Biochemist: An aspartate beside a hydrophobic strip marks this site on our target, a Pseudomonas transcriptional regulator.

The target reads: MIDSGADQNPGLFPRSLHRPENEDDYDALVLAIDELLDITGDDESHPLMSLVDIIGDWIEEWDHTHHPMAQASGEEVLGYMMREHGLTQSDLPGVGTQSVVSEILNGKRKLNLRQIRWLAERFNVPIDVFT

The starting minibinder, 65 residues long, reads: MKEEEIERIKRRQKVHLKFAARYYKRKLESVPSEERREILLLAKEEFIFIAVYFEKEIEEVEKEQ

This is the structural model for those sequences.
């Protein structure tokens, strides 16, 4: 927290509050909004929510321009879901044998529509998660 | 260095997850009960997307020599 030499709420606000102009500005705003969200919690009526909204809009705008988020392949998502659920390559009968799953995870084979539909049902997610 | 970059990525991930959770909580409160299953499925899709995306970013930093 900043000492007595700064204006009100010095630890949560940069010396001048503005749209980010570089990555350092962006990183400072991400830190600030993380702290603000810890303060507000789930309280949508919190007085600081209007500031959360302003900074959130600036971060979103910067991210859209400078940090585009590319979709992962269905095969990469499969790897993630297996780790998340503690599954082995033998635990996916609707995809195939252990060797088939291994080839998919290593990029030697792609998921087909039947396998994608089975996975979406197995994990209770939209098929778009794997496509 | 590497550790600082990973911490920045983790903070970005945390903020993305908080905003997604906030958005879908508000959405679920605003729709009829028959639409809630679809909204929950969309939320799952977005959370998986965020998790996978930032996991890959961290892995890329950890692999740099």
């Amino acid at each position: 927290m900043i000492d007595s030499g700064a204006d009100q709420n010095p630890g949560l606000f940069p010396r001048s509050l503005h749209r980010p102009e570089n990555e350092d500005d962006y990183d400072a705003l991400v830190l600030a909004i993380d702290e603000l969200l810890d303060i507000t919690g789930d309280d949508e009526s919190h007085p600081l929510m209007s500031l959360v909204d302003i900074i959130g809009d600036w971060i979103e705008e910067w991210d859209h321009t400078h940090h585009p988020m590319a979709q992962a392949s269905g095969e990469e998502v499969l790897g993630y879901m297996m780790r998340e659920h503690g599954l082995t390559q033998s635990d996916l009968p609707g995809v195939g044998t252990q060797s088939v799953v291994s080839e998919i995870l290593n990029g030697k084979r792609k998921l087909n529509l039947r396998q994608i539909r089975w996975l979406a049902e197995r994990f209770n997610v939209p098929i778009d998660v794997f496509t | 260095m590497k550790e600082e970059e990973i911490e920045r990525i983790k903070r970005r991930q945390k903020v993305h997850l908080k905003f997604a959770a906030r958005y879908y909580k508000r959405k679920l409160e605003s729709v009829p009960s028959e639409e809630r299953r679809e909204i929950l499925l969309l939320a799952k899709e977005e959370f998986i997307f965020i998790a996978v995306y930032f996991e890959k970013e961290i892995e890329e930093v950890e692999k740099e020599q």

Structural biologist: That is the target's D34. The binder's first helix lies along the acidic surface around it, while the second reaches the target's Y80 and V129. Every structure and outcome here is computed, not measured.

Biochemist: Do the binder swaps R12K, L41A, E45K and E55Q together damage the interface?

Structural biologist: Yes, predicted binding suffers, so the start remains the baseline. K12 pairs with the target's D27 but loses arginine's hydrogen bond to Y26 and contact with H67. A41 pulls away from the target's V125 and P126, and Q55 gives up the salt bridge to R83. These losses may outweigh K45's new bridge to the target's D128.

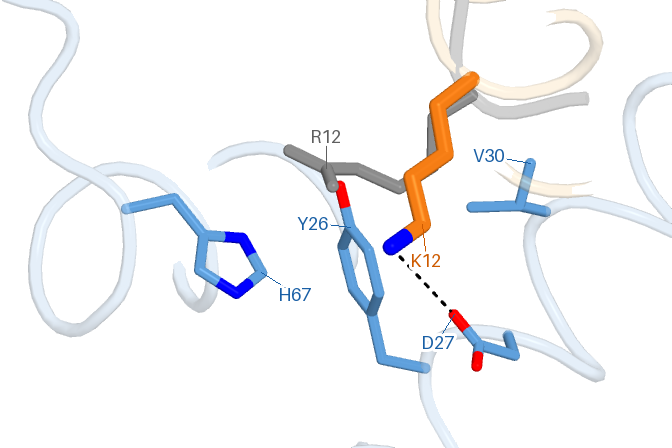
R12K near the target's Y26, D27, V30 and H67, with the old side chain gray, the new orange and target residues blue. Here and below, any dashes link polar atoms that lie close in one sampled model; some don't hold up in repeat predictions, and the text doesn't count them.

Biochemist: Judge F19L with K25R: does binding drop?

Structural biologist: No, it is predicted to climb, and this becomes the baseline. On the first helix, L19 keeps the target's I33 and L37 while releasing V52 and G56. R25 bridges the target's D42 and E44, where lysine reaches only D42. Arginine's broad charged tip may suit that acidic loop, but either swap could be responsible.

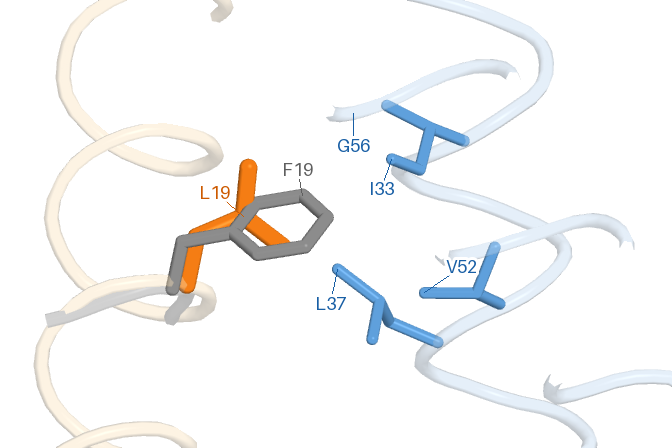
F19L beside the target's I33, L37, V52 and G56.

Biochemist: I need something at least as good as the baseline. Does M1G with R8I clear that bar?

Structural biologist: Yes, it roughly matches the predicted binding, and the baseline stays. Position 1 has no lasting target contact either way. I8 only grazes the target's D27, so arginine's salt bridge there seems dispensable.

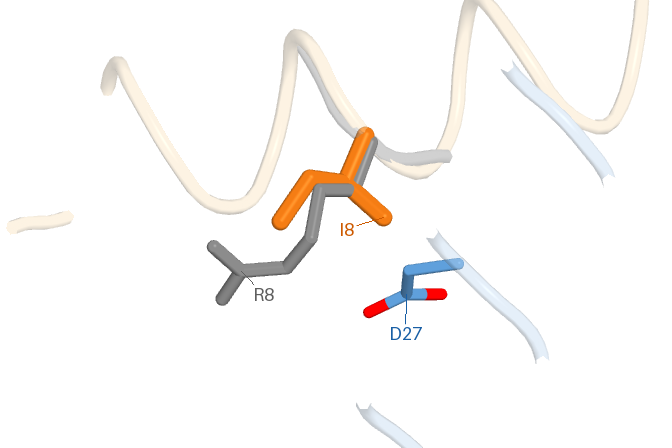
R8I beside the target's D27.

Biochemist: Would R8I, Q13G, F49Q and F54Y harm the interface?

Structural biologist: No, they likely benefit binding, and all carry into the new baseline. On the second helix, Q49 trades phenylalanine's contact with the target's M69 for a hydrogen bond to the A72 backbone, a natural partner for an amide. Y54 leaves M69, and position 13 stays off the interface. With R8 gone, the binder's R12 bridges the target's E23 and D27, losing its hydrogen bond to Y26. No single swap can claim the gain.

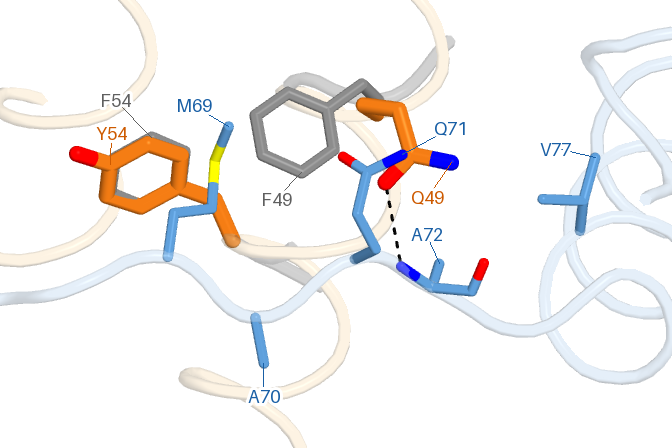
F49Q and F54Y near the target's M69, A70, Q71, A72 and V77.

Biochemist: Does binding fall with K14Y, K18I, R26K and E45R?

Structural biologist: Yes, it drops in the model. Y14 and I18 still touch the target but forfeit the lysines' salt bridges to D34 and, from position 18, D38. K26 keeps the bridge to the target's E44. R45 adds hydrogen bonds to the target's Q71 and D128 backbone, apparently too little compensation.

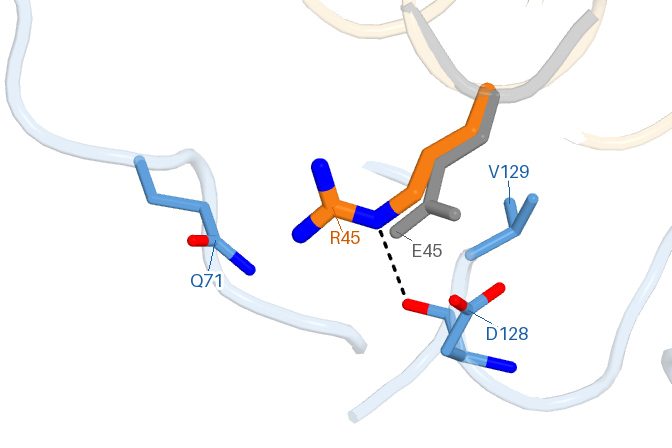
E45R among the target's Q71, D128 and V129.

Biochemist: Is V15K with Y53Q at least the baseline's equal?

Structural biologist: No, predicted binding falls far short, and the binder shifts position. V15 nestles against the target's V30, I33 and D34, whereas K15 turns toward D34, L37 and D38. Q53 loses tyrosine's contact with the target's M69. New salt bridges seem a poor substitute for that hydrophobic packing.

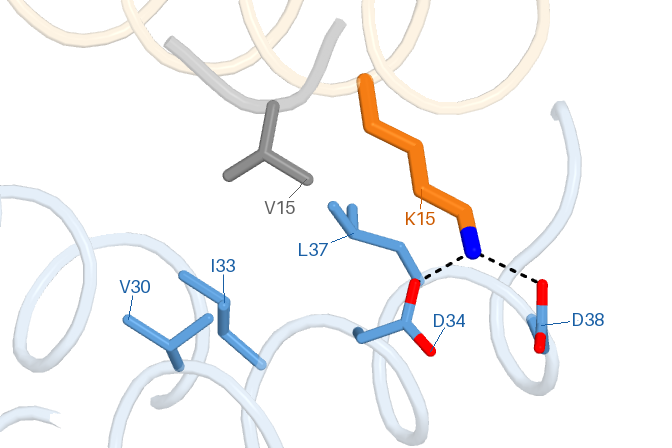
V15K near the target's V30, I33, D34, L37 and D38.

Biochemist: Can you tell me whether R12E with Y53R damages the interface?

Structural biologist: Yes, binding likely suffers badly. E12 puts negative charge beside the target's E23 and D27, arginine's former partners. R53 still rests on the target's M69, so repulsion at position 12 is the likelier cause.

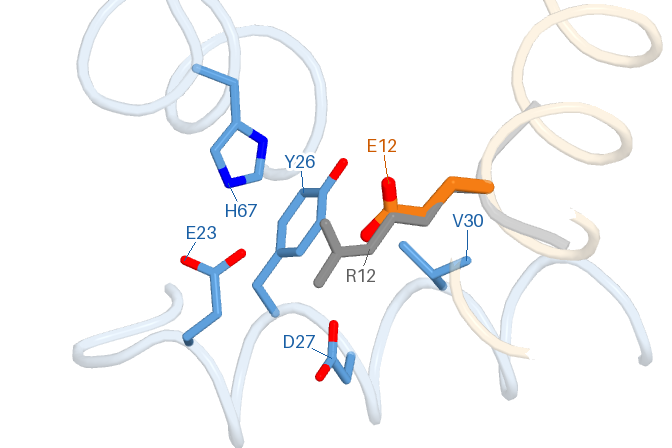
R12E facing the target's E23, Y26, D27, V30 and H67.

Biochemist: Judge K18R with R36E: does binding weaken?

Structural biologist: No, the prediction holds steady and the baseline stands. R18 keeps lysine's bridges to the target's D34 and D38, adding backbone hydrogen bonds without evident benefit. Position 36 stays clear of the target.

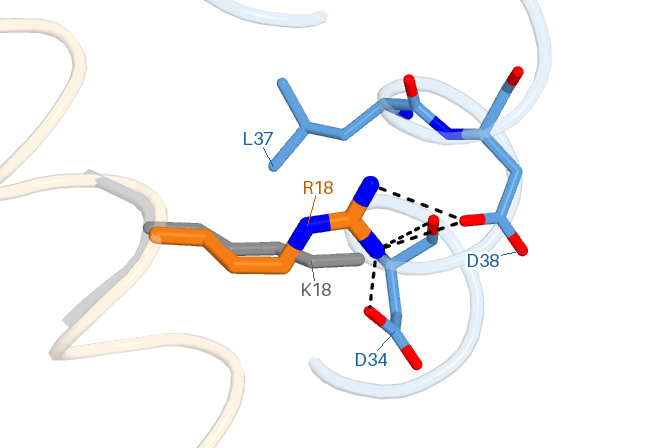
K18R beside the target's D34, L37 and D38.

Biochemist: Does R11K with E55A meet the baseline's standard?

Structural biologist: Yes, it ties in the model, without replacing it. K11 keeps the target's L31 but loses V30 and the D34 bridge. A55 touches the target's Y80 and surrenders R83 to the binder's E59, which may cushion the loss.

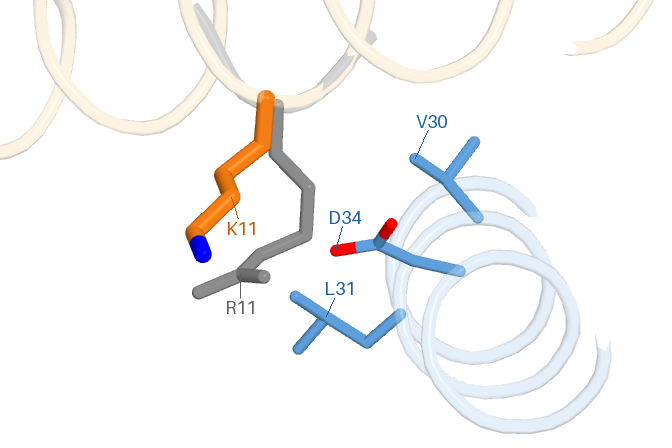
R11K beside the target's V30, L31 and D34.

Biochemist: Do R11Q, R12F, L19Y and R22Q hurt the interface?

Structural biologist: Yes, predicted binding suffers severely, and no reliable pose emerges. The replaced arginines pair with the target's E23, D27, D34, E44 and D53 in the baseline. Stripping so much charge plausibly matters, though the new contacts are unknown.

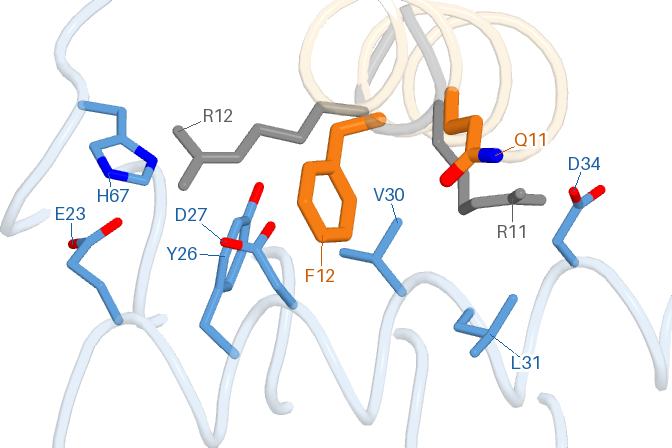
R12F and R11Q, overlaid on the earlier pose, near the target's E23, Y26, D27, V30, L31, D34 and H67.

Biochemist: With L41R and E55D, does binding drop?

Structural biologist: No, it is expected to hold, leaving the baseline unchanged. R41 keeps leucine's contact with the target's P126 and adds a bridge to D128. The shorter D55 still reaches the target's R83.

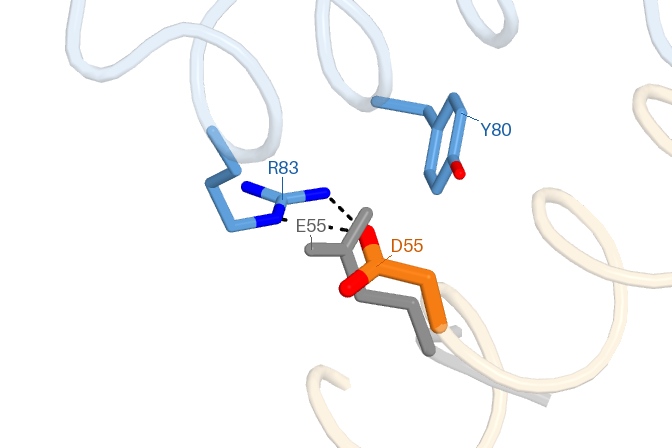
E55D beside the target's Y80 and R83.

Biochemist: Do R12L, K14Y, E45D and E59Q clear the bar?

Structural biologist: No, the design is predicted to fall well short. L12 touches the target's Y26 and V30 but cannot pair with E23 or D27, and Y14 leaves D34 altogether. D45 retains only the target's V129, while position 59 still just brushes R83. The missing positive charges are my main suspects.

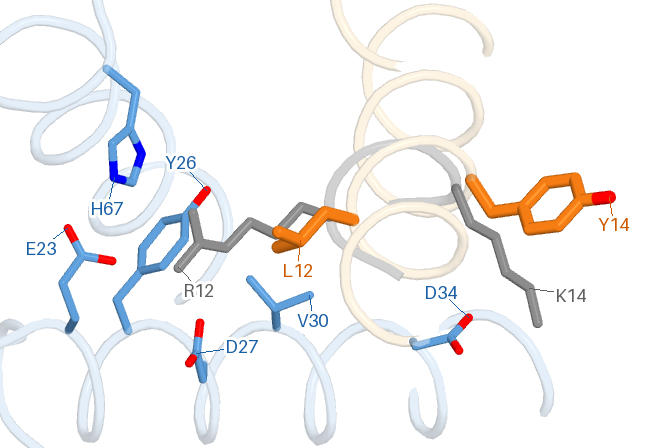
R12L and K14Y near the target's E23, Y26, D27, V30, D34 and H67.

Biochemist: Would I48F with V52M damage the interface?

Structural biologist: Yes, binding likely suffers greatly. I48 fits among the target's V77, Y80, M81 and V129, and F48 loses V77. M52 adds the target's E76 and V77 to valine's A72 and Y80, while the binder's Q49 stops packing on A72. The extra bulk may crowd this patch.

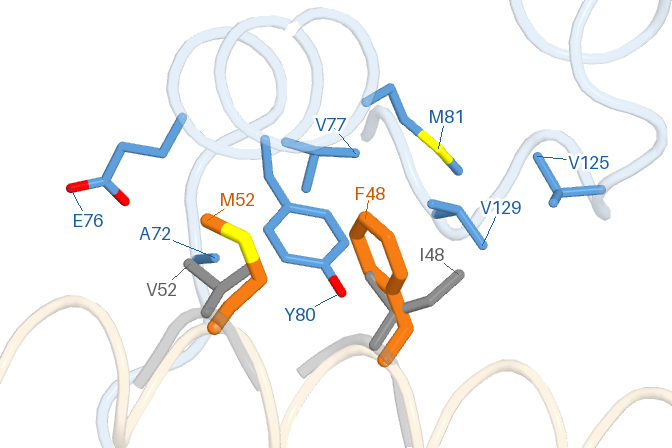
I48F and V52M among the target's A72, E76, V77, Y80, M81, V125 and V129.

Biochemist: Judge R22Q with Q49N: does binding slip?

Structural biologist: No, it stays level in the model, and we keep the baseline. N49 preserves the hydrogen bond to the target's A72 backbone. Q22 loses the bridges to the target's E44 and D53, and the contacts don't explain why that is tolerated.

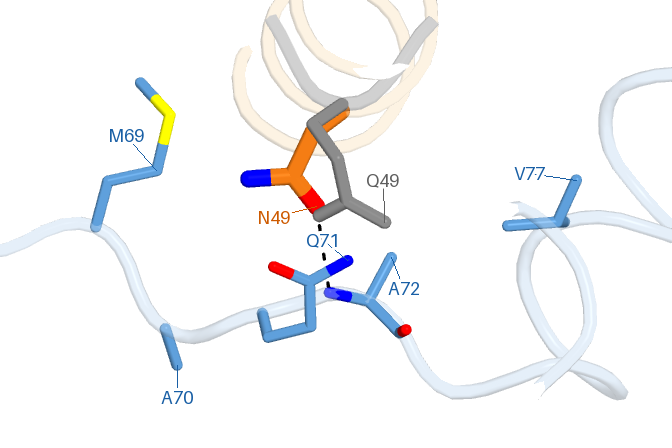
Q49N near the target's M69, A70, Q71, A72 and V77.

Biochemist: Is R12Y with L41M as good as the baseline?

Structural biologist: No, predicted binding is far weaker, with no trustworthy pose. Tyrosine cannot replace arginine's salt bridges to the target's E23 and D27. Position 41, against the target's P126, accepts arginine in another design, so I suspect position 12.

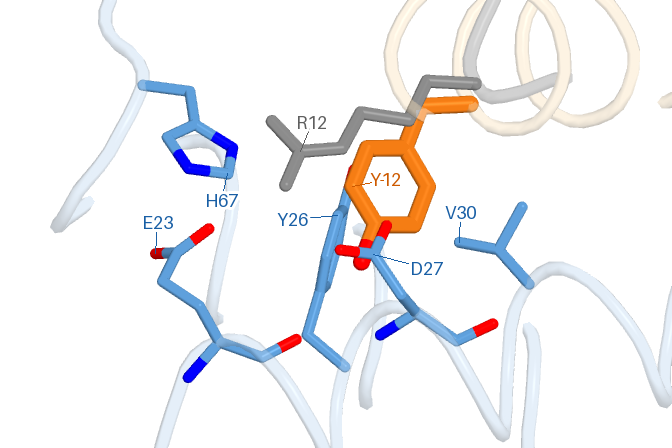
R12Y, overlaid on the earlier pose, near the target's E23, Y26, D27, V30 and H67.

Biochemist: Do R25K, E45M, A51S and E59D harm the interface?

Structural biologist: No, binding likely holds, and the baseline stays. M45 removes a negative charge near the target's D128 and lies against P126 and V129, while K25 loses the bridges to D42 and E44. S51 keeps the target's Y80, and D59 loses touch with R83. Gains and losses may cancel.

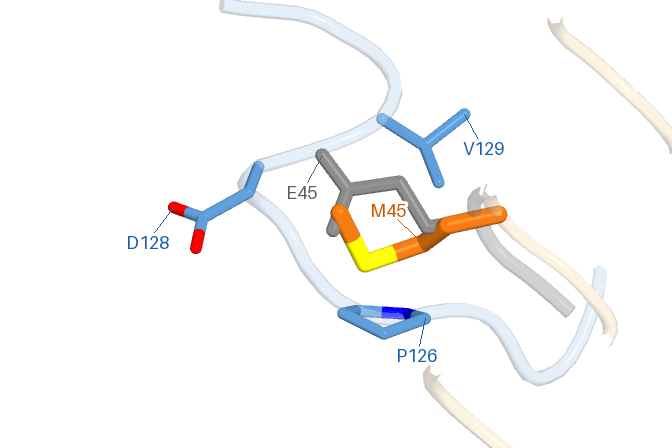
E45M beside the target's P126, D128 and V129.

Biochemist: Does binding decline with I48F and A51N?

Structural biologist: Yes, it is predicted to drop. F48 again loses the target's V77, this time picking up V125. N51 adds a hydrogen bond to alanine's contact with the target's Y80. Both F48 designs fare worse, suggesting the ring fits poorly, though neither isolates it.

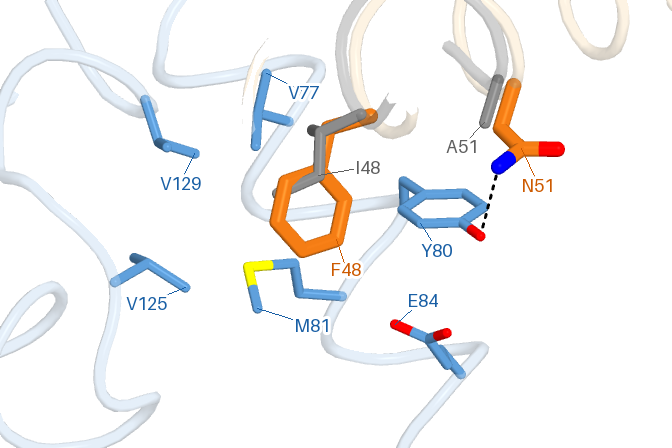
I48F and A51N near the target's V77, Y80, M81, E84, V125 and V129.

Biochemist: Which design comes out best, and what does this target want?

Structural biologist: The best predicted binder carries R8I, Q13G, F19L, K25R, F49Q and F54Y: MKEEEIEIIKRRGKVHLKLAARYYRRKLESVPSEERREILLLAKEEFIQIAVYYEKEIEEVEKEQ

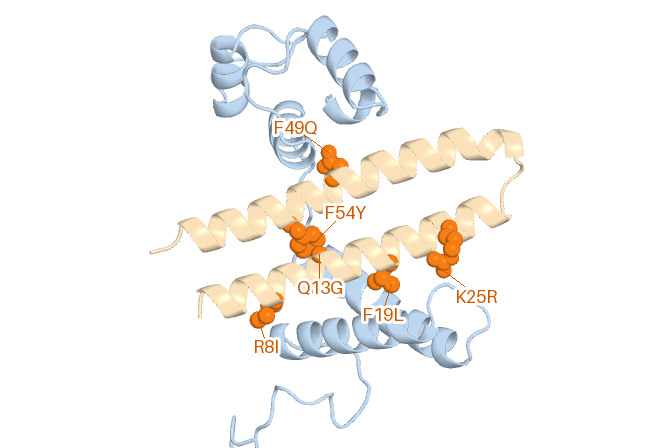
The final complex, target pale blue and binder pale orange, with side chains that differ from the start as orange spheres.

Structural biologist: The predictions favor positive charge along the binder's first helix: arginine at 12 for the target's E23 and D27, lysine at 14 for D34, and lysine or arginine at 18 for D34 and D38. They favor compact hydrophobic residues at 15 and 19, against the target's I33 and its neighbors.

On the second helix, they favor I48 and V52 against the target's Y80 patch, and an amide at 49 for the A72 backbone. Binder positions 8, 22, 41 and 55 look more forgiving. Most of this is inferred from combined swaps, but the predictions argue against replacing R12, stripping several positive charges, charging position 15 or adding bulk at 48 and 52.